Q: The target is a Panacea domain-containing protein from Dyella, possibly just one domain of it.

Target sequence: MFKPEKVAQVAAYLLRKEGRPAPYMKLLKLMYLADRESVRLYGDTLSGDRLVSMPHGPVLSLVYELMNGAREDDHWSRWIAARTAYDINTTAQSNHWDLDELSGPDREILDQTYARFGAMSQWDLRDWTHKNCQEWEDPNGSSFDIKPEKLFLALGVEEKEASERAEKYRERRSLDRVLSRYR

Starting minibinder: NEREIRYLEARLSELEAEKDEVQALYNEAIKQGGDEELIKELGRMLHILKDEIDEAQSKLRKAQ

Structure prediction before any mutation:
Amino acid sequence: MFKPEKVAQVAAYLLRKEGRPAPYMKLLKLMYLADRESVRLYGDTLSGDRLVSMPHGPVLSLVYELMNGAREDDHWSRWIAARTAYDINTTAQSNHWDLDELSGPDREILDQTYARFGAMSQWDLRDWTHKNCQEWEDPNGSSFDIKPEKLFLALGVEEKEASERAEKYRERRSLDRVLSRYR
Amino acid sequence: NEREIRYLEARLSELEAEKDEVQALYNEAIKQGGDEELIKELGRMLHILKDEIDEAQSKLRKAQ
């Protein structure tokens, strides 16, 4: 399920590793790649967000809206300051807060993701995702949802099993939508 | 491996909490009556959650 405070803490964890304000597109790509690794390992995302193809590569849809101010949520804004034109950082108040929404497995995925991709620029990450994330399709100036079948295929799952895993993935998203109405 | 065990234990805890939440919504919908589509949808969700719990328990036993 998408939980704004958890994704804020994911963002904060990565920003603490960066040690300075990051380009917001770099952070968005790192968060996508962490979700991609969670799907590879466990069949589901860390974030519970929508995975979307955009012209500059795959993104987390609700996280992108939160970063751009198109979506407002107090659980996000307590952790993540309003971004500048290019940069994003944690709030000063949150720098010493406990990251209690992040499990051990979550932290291990984030550590691995940052170790592999954290030295890359936002442009290197964009180019990498264009080349290596086969689930991404150029939307020609628009955007559309990444199909879970394509994601599992891109992660090396055979076609029949990719279809089965995609159906379970969609069932989970459907269940999350219903639960969100009553929370 | 131990990472998978920790993941599955946390997942099961979350699934059990979700099942309790949906069960409460289902029981209230039955008590209120009149919304057959809501009752059917919540019943499907309980079935999905039961299947997910069973699968996670099976994976946990195999990982141990």

How does the starting design sit?

A: Every structure and binding verdict here comes from computation, not experiment. The binder lays two helices against a largely helical surface. On helix 1, R3 and R6 form salt bridges with target E108, and Y7 rests on target Y42 and P105. Further along, E18 pairs with target R172, E21 pairs with target R183, and L25 touches target Y182. On helix 2, E41, M45 and L49 cover the target's hydrophobic L175, V178 and L179, while E52 and E55 pair with target R172 and K168.

Q: In the first round, would Y7R+E41S hurt how this binder sticks to the target?

A: Yes, it's predicted to hurt. R7 keeps the tyrosine's contact with target Y42 but loses P105, and the short S41 no longer reaches target V178. The pose shifts, drawing binder E18 and E21 off target L179. Weaker hydrophobic packing may be the cause, though either change could be responsible. The starting design remains the working design.

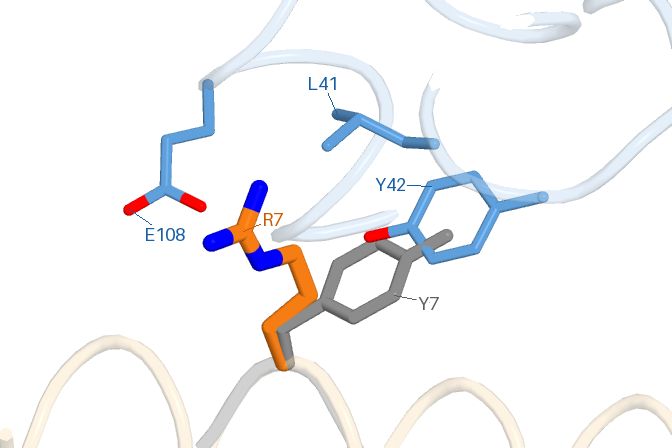
Y7R near target L41, Y42 and E108, with the old binder laid onto the new pose: old side chain gray, new orange, target residues blue. Only one of the repeated predictions is pictured each time, with dashes for its possible hydrogen bonds; only those that persist from model to model count as bonds in the text.

Q: Does E21A+I48R do anything to binding at all?

A: Yes, it weakens predicted binding sharply, leaving no reliable pose. Before, E21 lay against target L179 and paired with R183, while I48 grazed target E171. Alanine would give up that reach, and arginine might be repelled by target K168 and R172, but without a pose these are guesses.

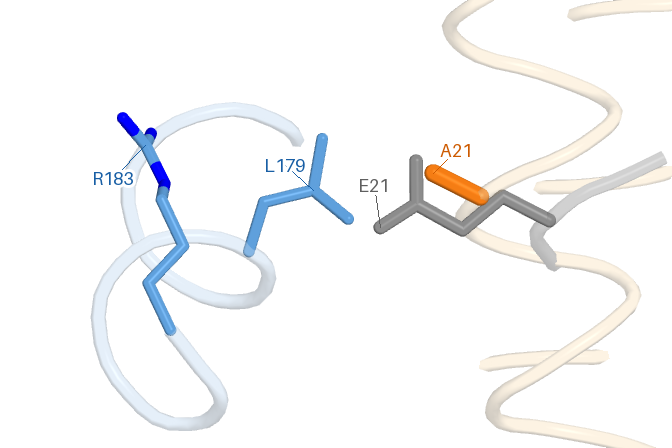
E21A with target L179 and R183.

Q: Does R11K+L38V reduce the binder's affinity for the target?

A: No, predicted affinity stays about as it is. R11 sat near the like charge of target R172, whereas K11 makes no lasting contact. V38 settles against target Y182, which leucine only brushed, but binder E21 slips off target L179. These shifts may cancel, and neither change is kept.

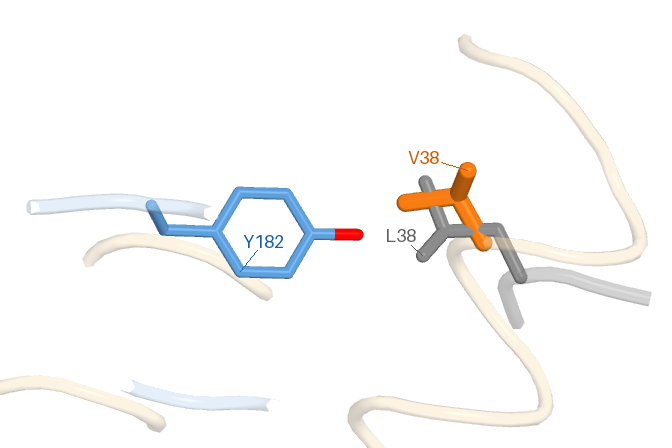
L38V with target Y182.

Q: Would you expect E4M+E21M to help this binder engage the target?

A: Yes, it should help. E4 had no stable partner, while M4 lies against target Y42. M21 gives up the salt bridge to target R183 but stays on L179, and binder I48 now rests on target E171. Flexible, nonpolar methionine plausibly suits both hydrophobic surfaces, though the credit can't be divided. Both changes enter the working design.

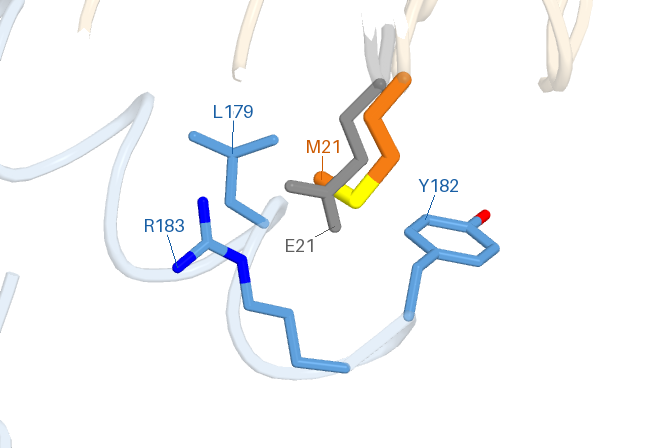
E21M with target L179, Y182 and R183.

Q: I'm deciding whether to order the L25T+I48V variant. Does it bind better or worse than the working design?

A: Much worse; predicted binding drops steeply. The smaller, polar T25 loses leucine's hold on target Y182, while V48 still touches target E171. Binder E18 also leaves target L179. Shrinking both side chains may loosen the fit, even though binder V22 and L38 pick up contacts.

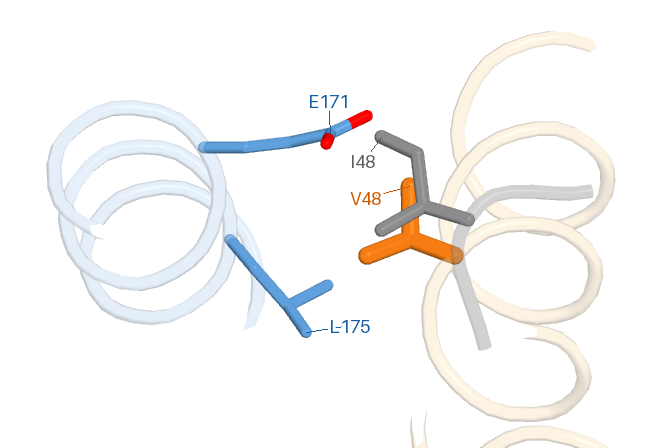
I48V with target E171 and L175.

Q: Would R3M hurt how this binder sticks?

A: No, it should help, actually. Arginine formed a salt bridge with target E108. Methionine still lies against that residue and also covers target G104 and P105. Close nonpolar packing at this helix start seems worth more than the charge pair. R3M earns the credit alone and is carried forward.

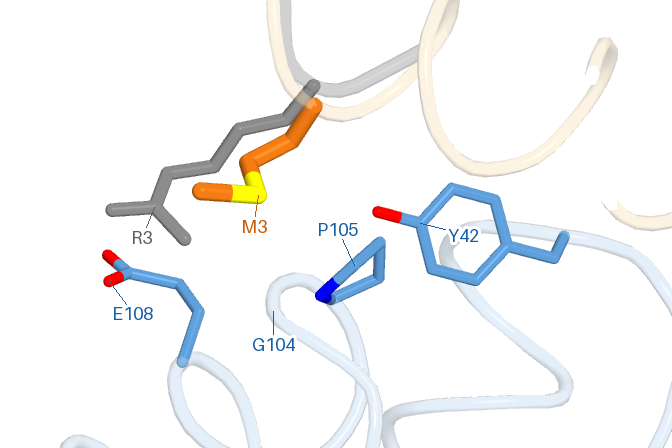
R3M with target Y42, G104, P105 and E108.

Q: Does I48E+E55R do anything to binding?

A: Yes, the prediction is far weaker, with no dependable pose. I48 lay on target E171, and E55 paired with target K168. Each replacement would face a partner of its own charge, so repulsion at either site is a reasonable inference.

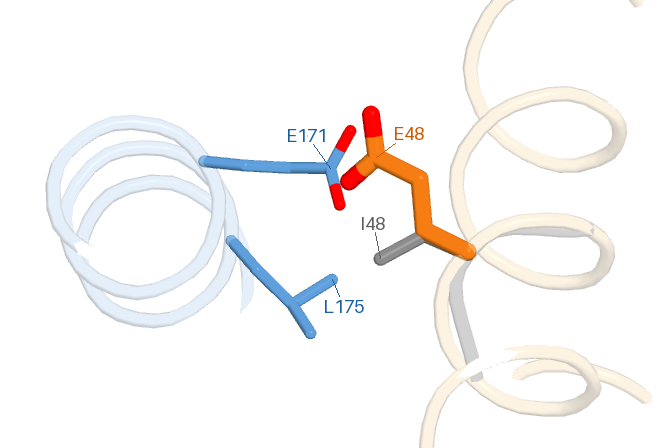
I48E near target E171 and L175, with the variant laid onto the earlier design's pose.

Q: Does M4N+L25M reduce the binder's affinity?

A: Yes, it greatly reduces predicted affinity. The short, polar N4 only skims target Y42, where methionine sat snugly, while M25 keeps leucine's contact with target Y182. That points toward position 4, although the contacts hardly explain so large a drop.

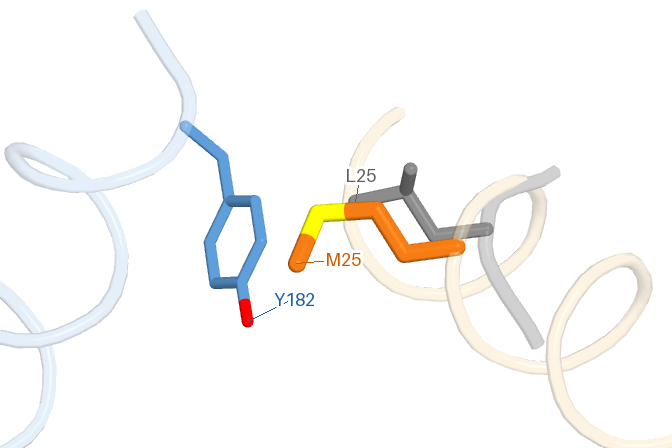
L25M with target Y182.

Q: Would you expect V22A+E41Y to help engagement?

A: No, it should hinder engagement badly. Position 22 only grazes target L179 either way. In the working design, E41 touches target V178 and forms a salt bridge with R181. Tyrosine keeps V178 and hydrogen bonds to the backbone of target S174, but forfeits the charge pair, which may be the costlier loss.

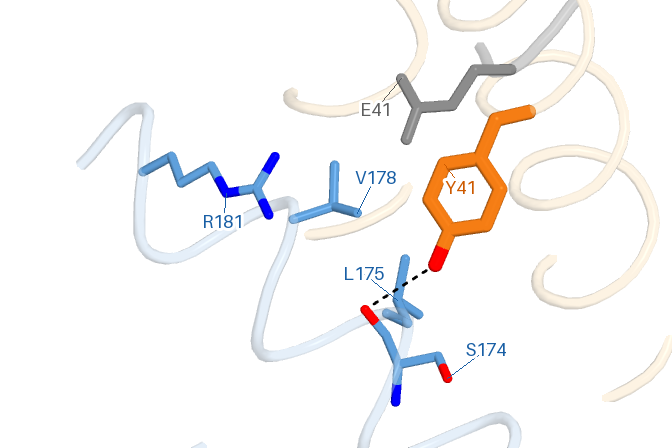
E41Y with target S174, L175, V178 and R181.

Q: If I order L25F+E41L, does it bind better or worse than the working design?

A: Far worse, by the prediction. F25 makes only glancing contact with target Y182, where leucine fitted closely. L41 trades target V178 and R181 for L175. Binder E18 and M21 also leave target L179, and M45 leaves target V178. Despite new contacts elsewhere, the central packing appears disrupted.

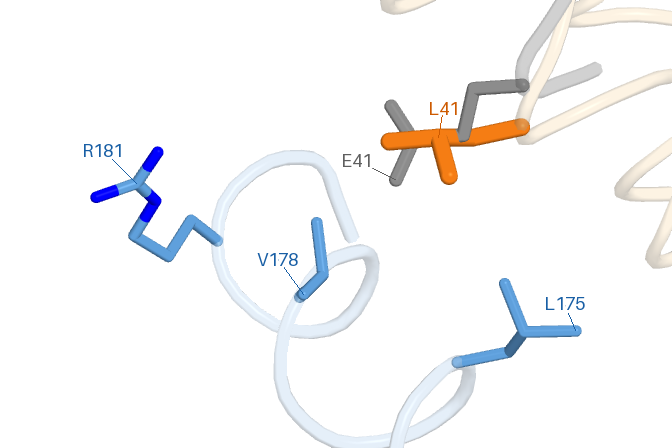
E41L with target L175, V178 and R181.

Q: Would R6E+I48F hurt how this binder sticks?

A: No, it's expected to help. E6 stays on target P105, as arginine did, and adds a hydrogen bond to the backbone of target G104. Where I48 lay only on target E171, F48 spreads across K168, E171, R172 and L175. Its ring probably suits the leucine and the carbon stems of those charged side chains. Binder M45 loses target L179 and E52 loses its bridge to target R172, yet the pair wins overall and joins the working design.

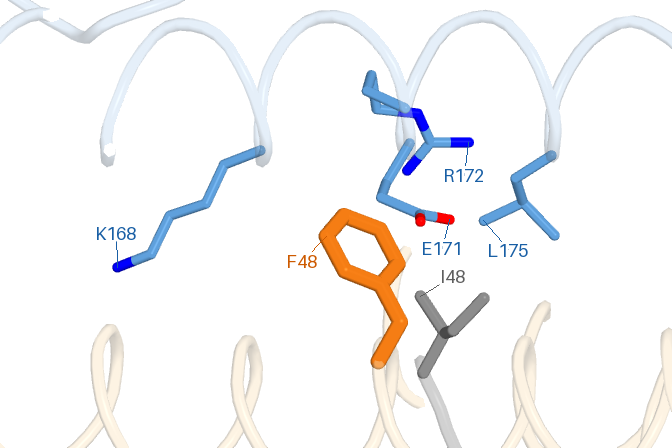
I48F with target K168, E171, R172 and L175.

Q: Does E18K+E52L do anything to binding at all?

A: Yes, it weakens it in the prediction. E18 paired with target R172 and R183 but sat near the negative D176. K18 pairs with D176 instead and still touches target L179. L52 leans on target R172, whereas glutamate brushed K168, and binder F48 loses target L175. Leaving R172 with no acidic partner may be the cost.

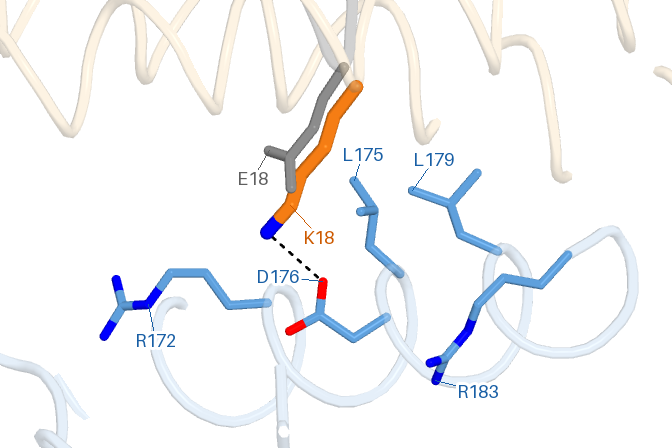
E18K with target R172, L175, D176, L179 and R183.

Q: Does E18A reduce the binder's affinity?

A: No, computed affinity is essentially unchanged. Alanine gives up both arginine salt bridges and scarcely reaches target L179, and binder F48 again loses target L175. However, the repulsion from target D176 disappears and binder E52 resumes pairing with target R172, which may compensate. The working design keeps E18.

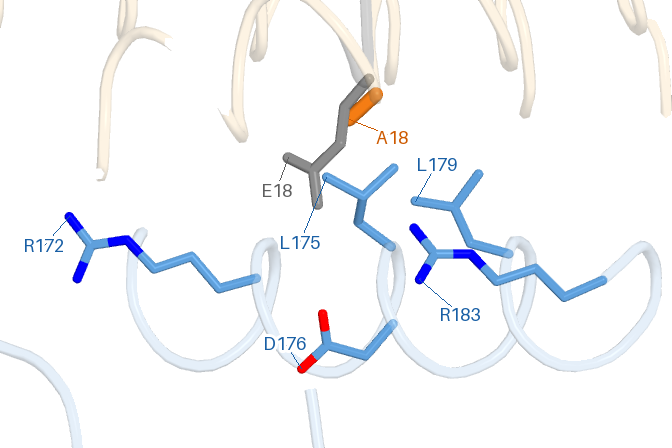
E18A with target R172, L175, D176, L179 and R183.

Q: Would you expect R11L+E55D to help this binder engage the target?

A: No, modelled engagement seems unaffected. L11 removes the positive charge near target R172 but finds no steady partner. D55 preserves the salt bridge with target K168, suggesting that either acid will serve. Neither change is adopted.

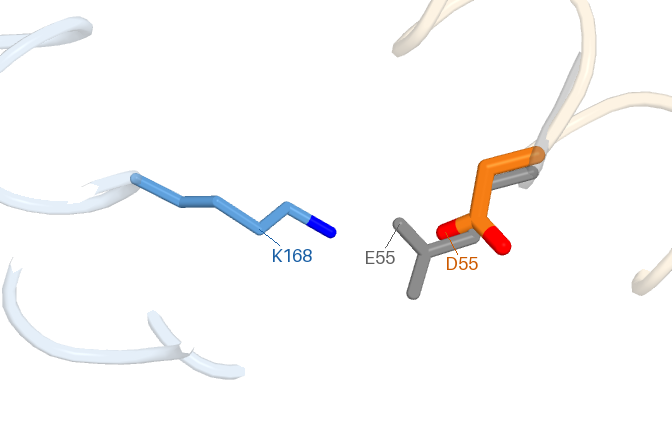
E55D with target K168.

Q: And if I order E18K+L25H, is binding better or worse?

A: Neither; it's predicted to be about the same. K18 again swaps the target's arginines for D176, and H25 rests on target Y182 as leucine did. Binder F48 loses target L175, but E52 is available this time to pair with target R172. That hints that E52L contributed to the earlier drop, though it is never tried alone. The working design stands.

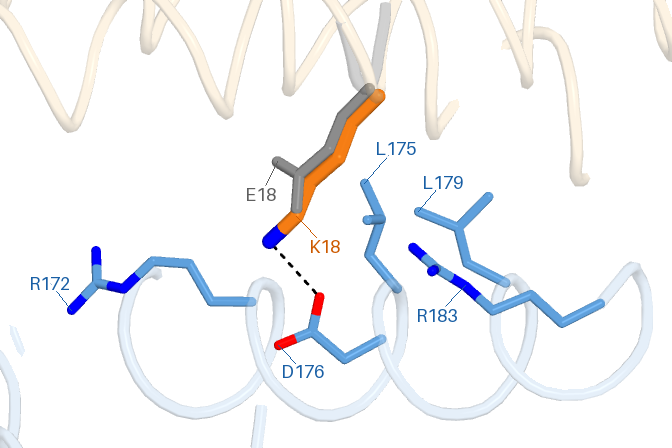
E18K with target R172, L175, D176, L179 and R183.

Q: Would L38W hurt how this binder sticks?

A: No, likely no real effect on predicted binding. L38 has no persistent target contact, while tryptophan reaches target V178. An extra touch at the rim apparently adds little, and the change is not kept.

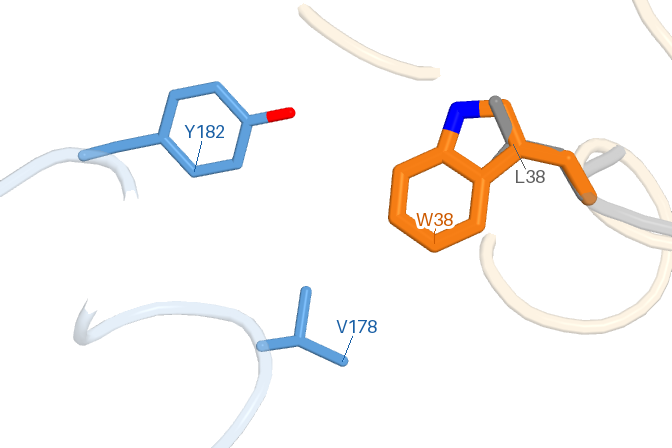
L38W with target V178 and Y182.

Q: Which design is best overall?

A: The one carrying R3M+E4M+R6E+E21M+I48F, which has a confidently modelled interface and is predicted to bind far better than the start.

Final sequence: NEMMIEYLEARLSELEAEKDMVQALYNEAIKQGGDEELIKELGRMLHFLKDEIDEAQSKLRKAQ

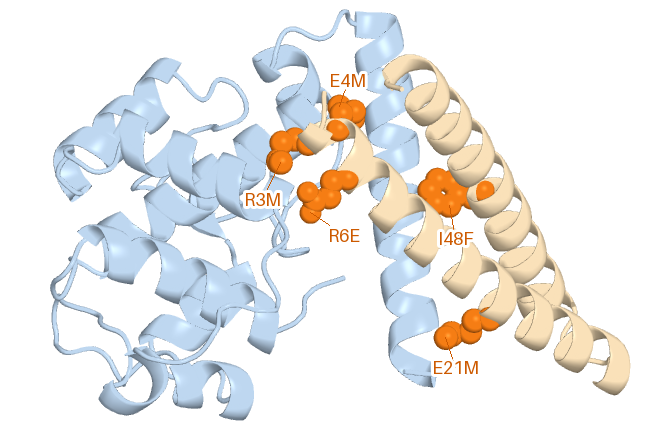
The whole final complex, with the target pale blue, the binder pale orange, and side chains that differ from the start as orange spheres.

Q: What does this target want from a binder?

A: The predictions favor nonpolar coverage of two areas. At the start of helix 1, they favor methionine at 3 over target G104 and P105, with M4 and Y7 on target Y42, and E6 bonding to the target backbone. Along the target helix running from K168 to Y182, they favor M21 on target L179, leucine or perhaps histidine at 25 on target Y182, M45 and L49 on target L175, and an aromatic ring at 48. Among the gains, only R3M is isolated.

They also favor an acid at 55 for target K168 and, tentatively, an acid at 18 or 52 for target R172. Binder positions 11 and 38 look tolerant. E41 seems worth keeping: although it is not among the final design's main contacts, every variant replacing it fares worse.

The predictions argue against a charged or smaller side chain at 48, a positive one at 55, a short polar one at 4, arginine at 7, alanine at 21, and threonine, methionine or phenylalanine at 25. Each warning comes from paired changes, so the blame remains shared.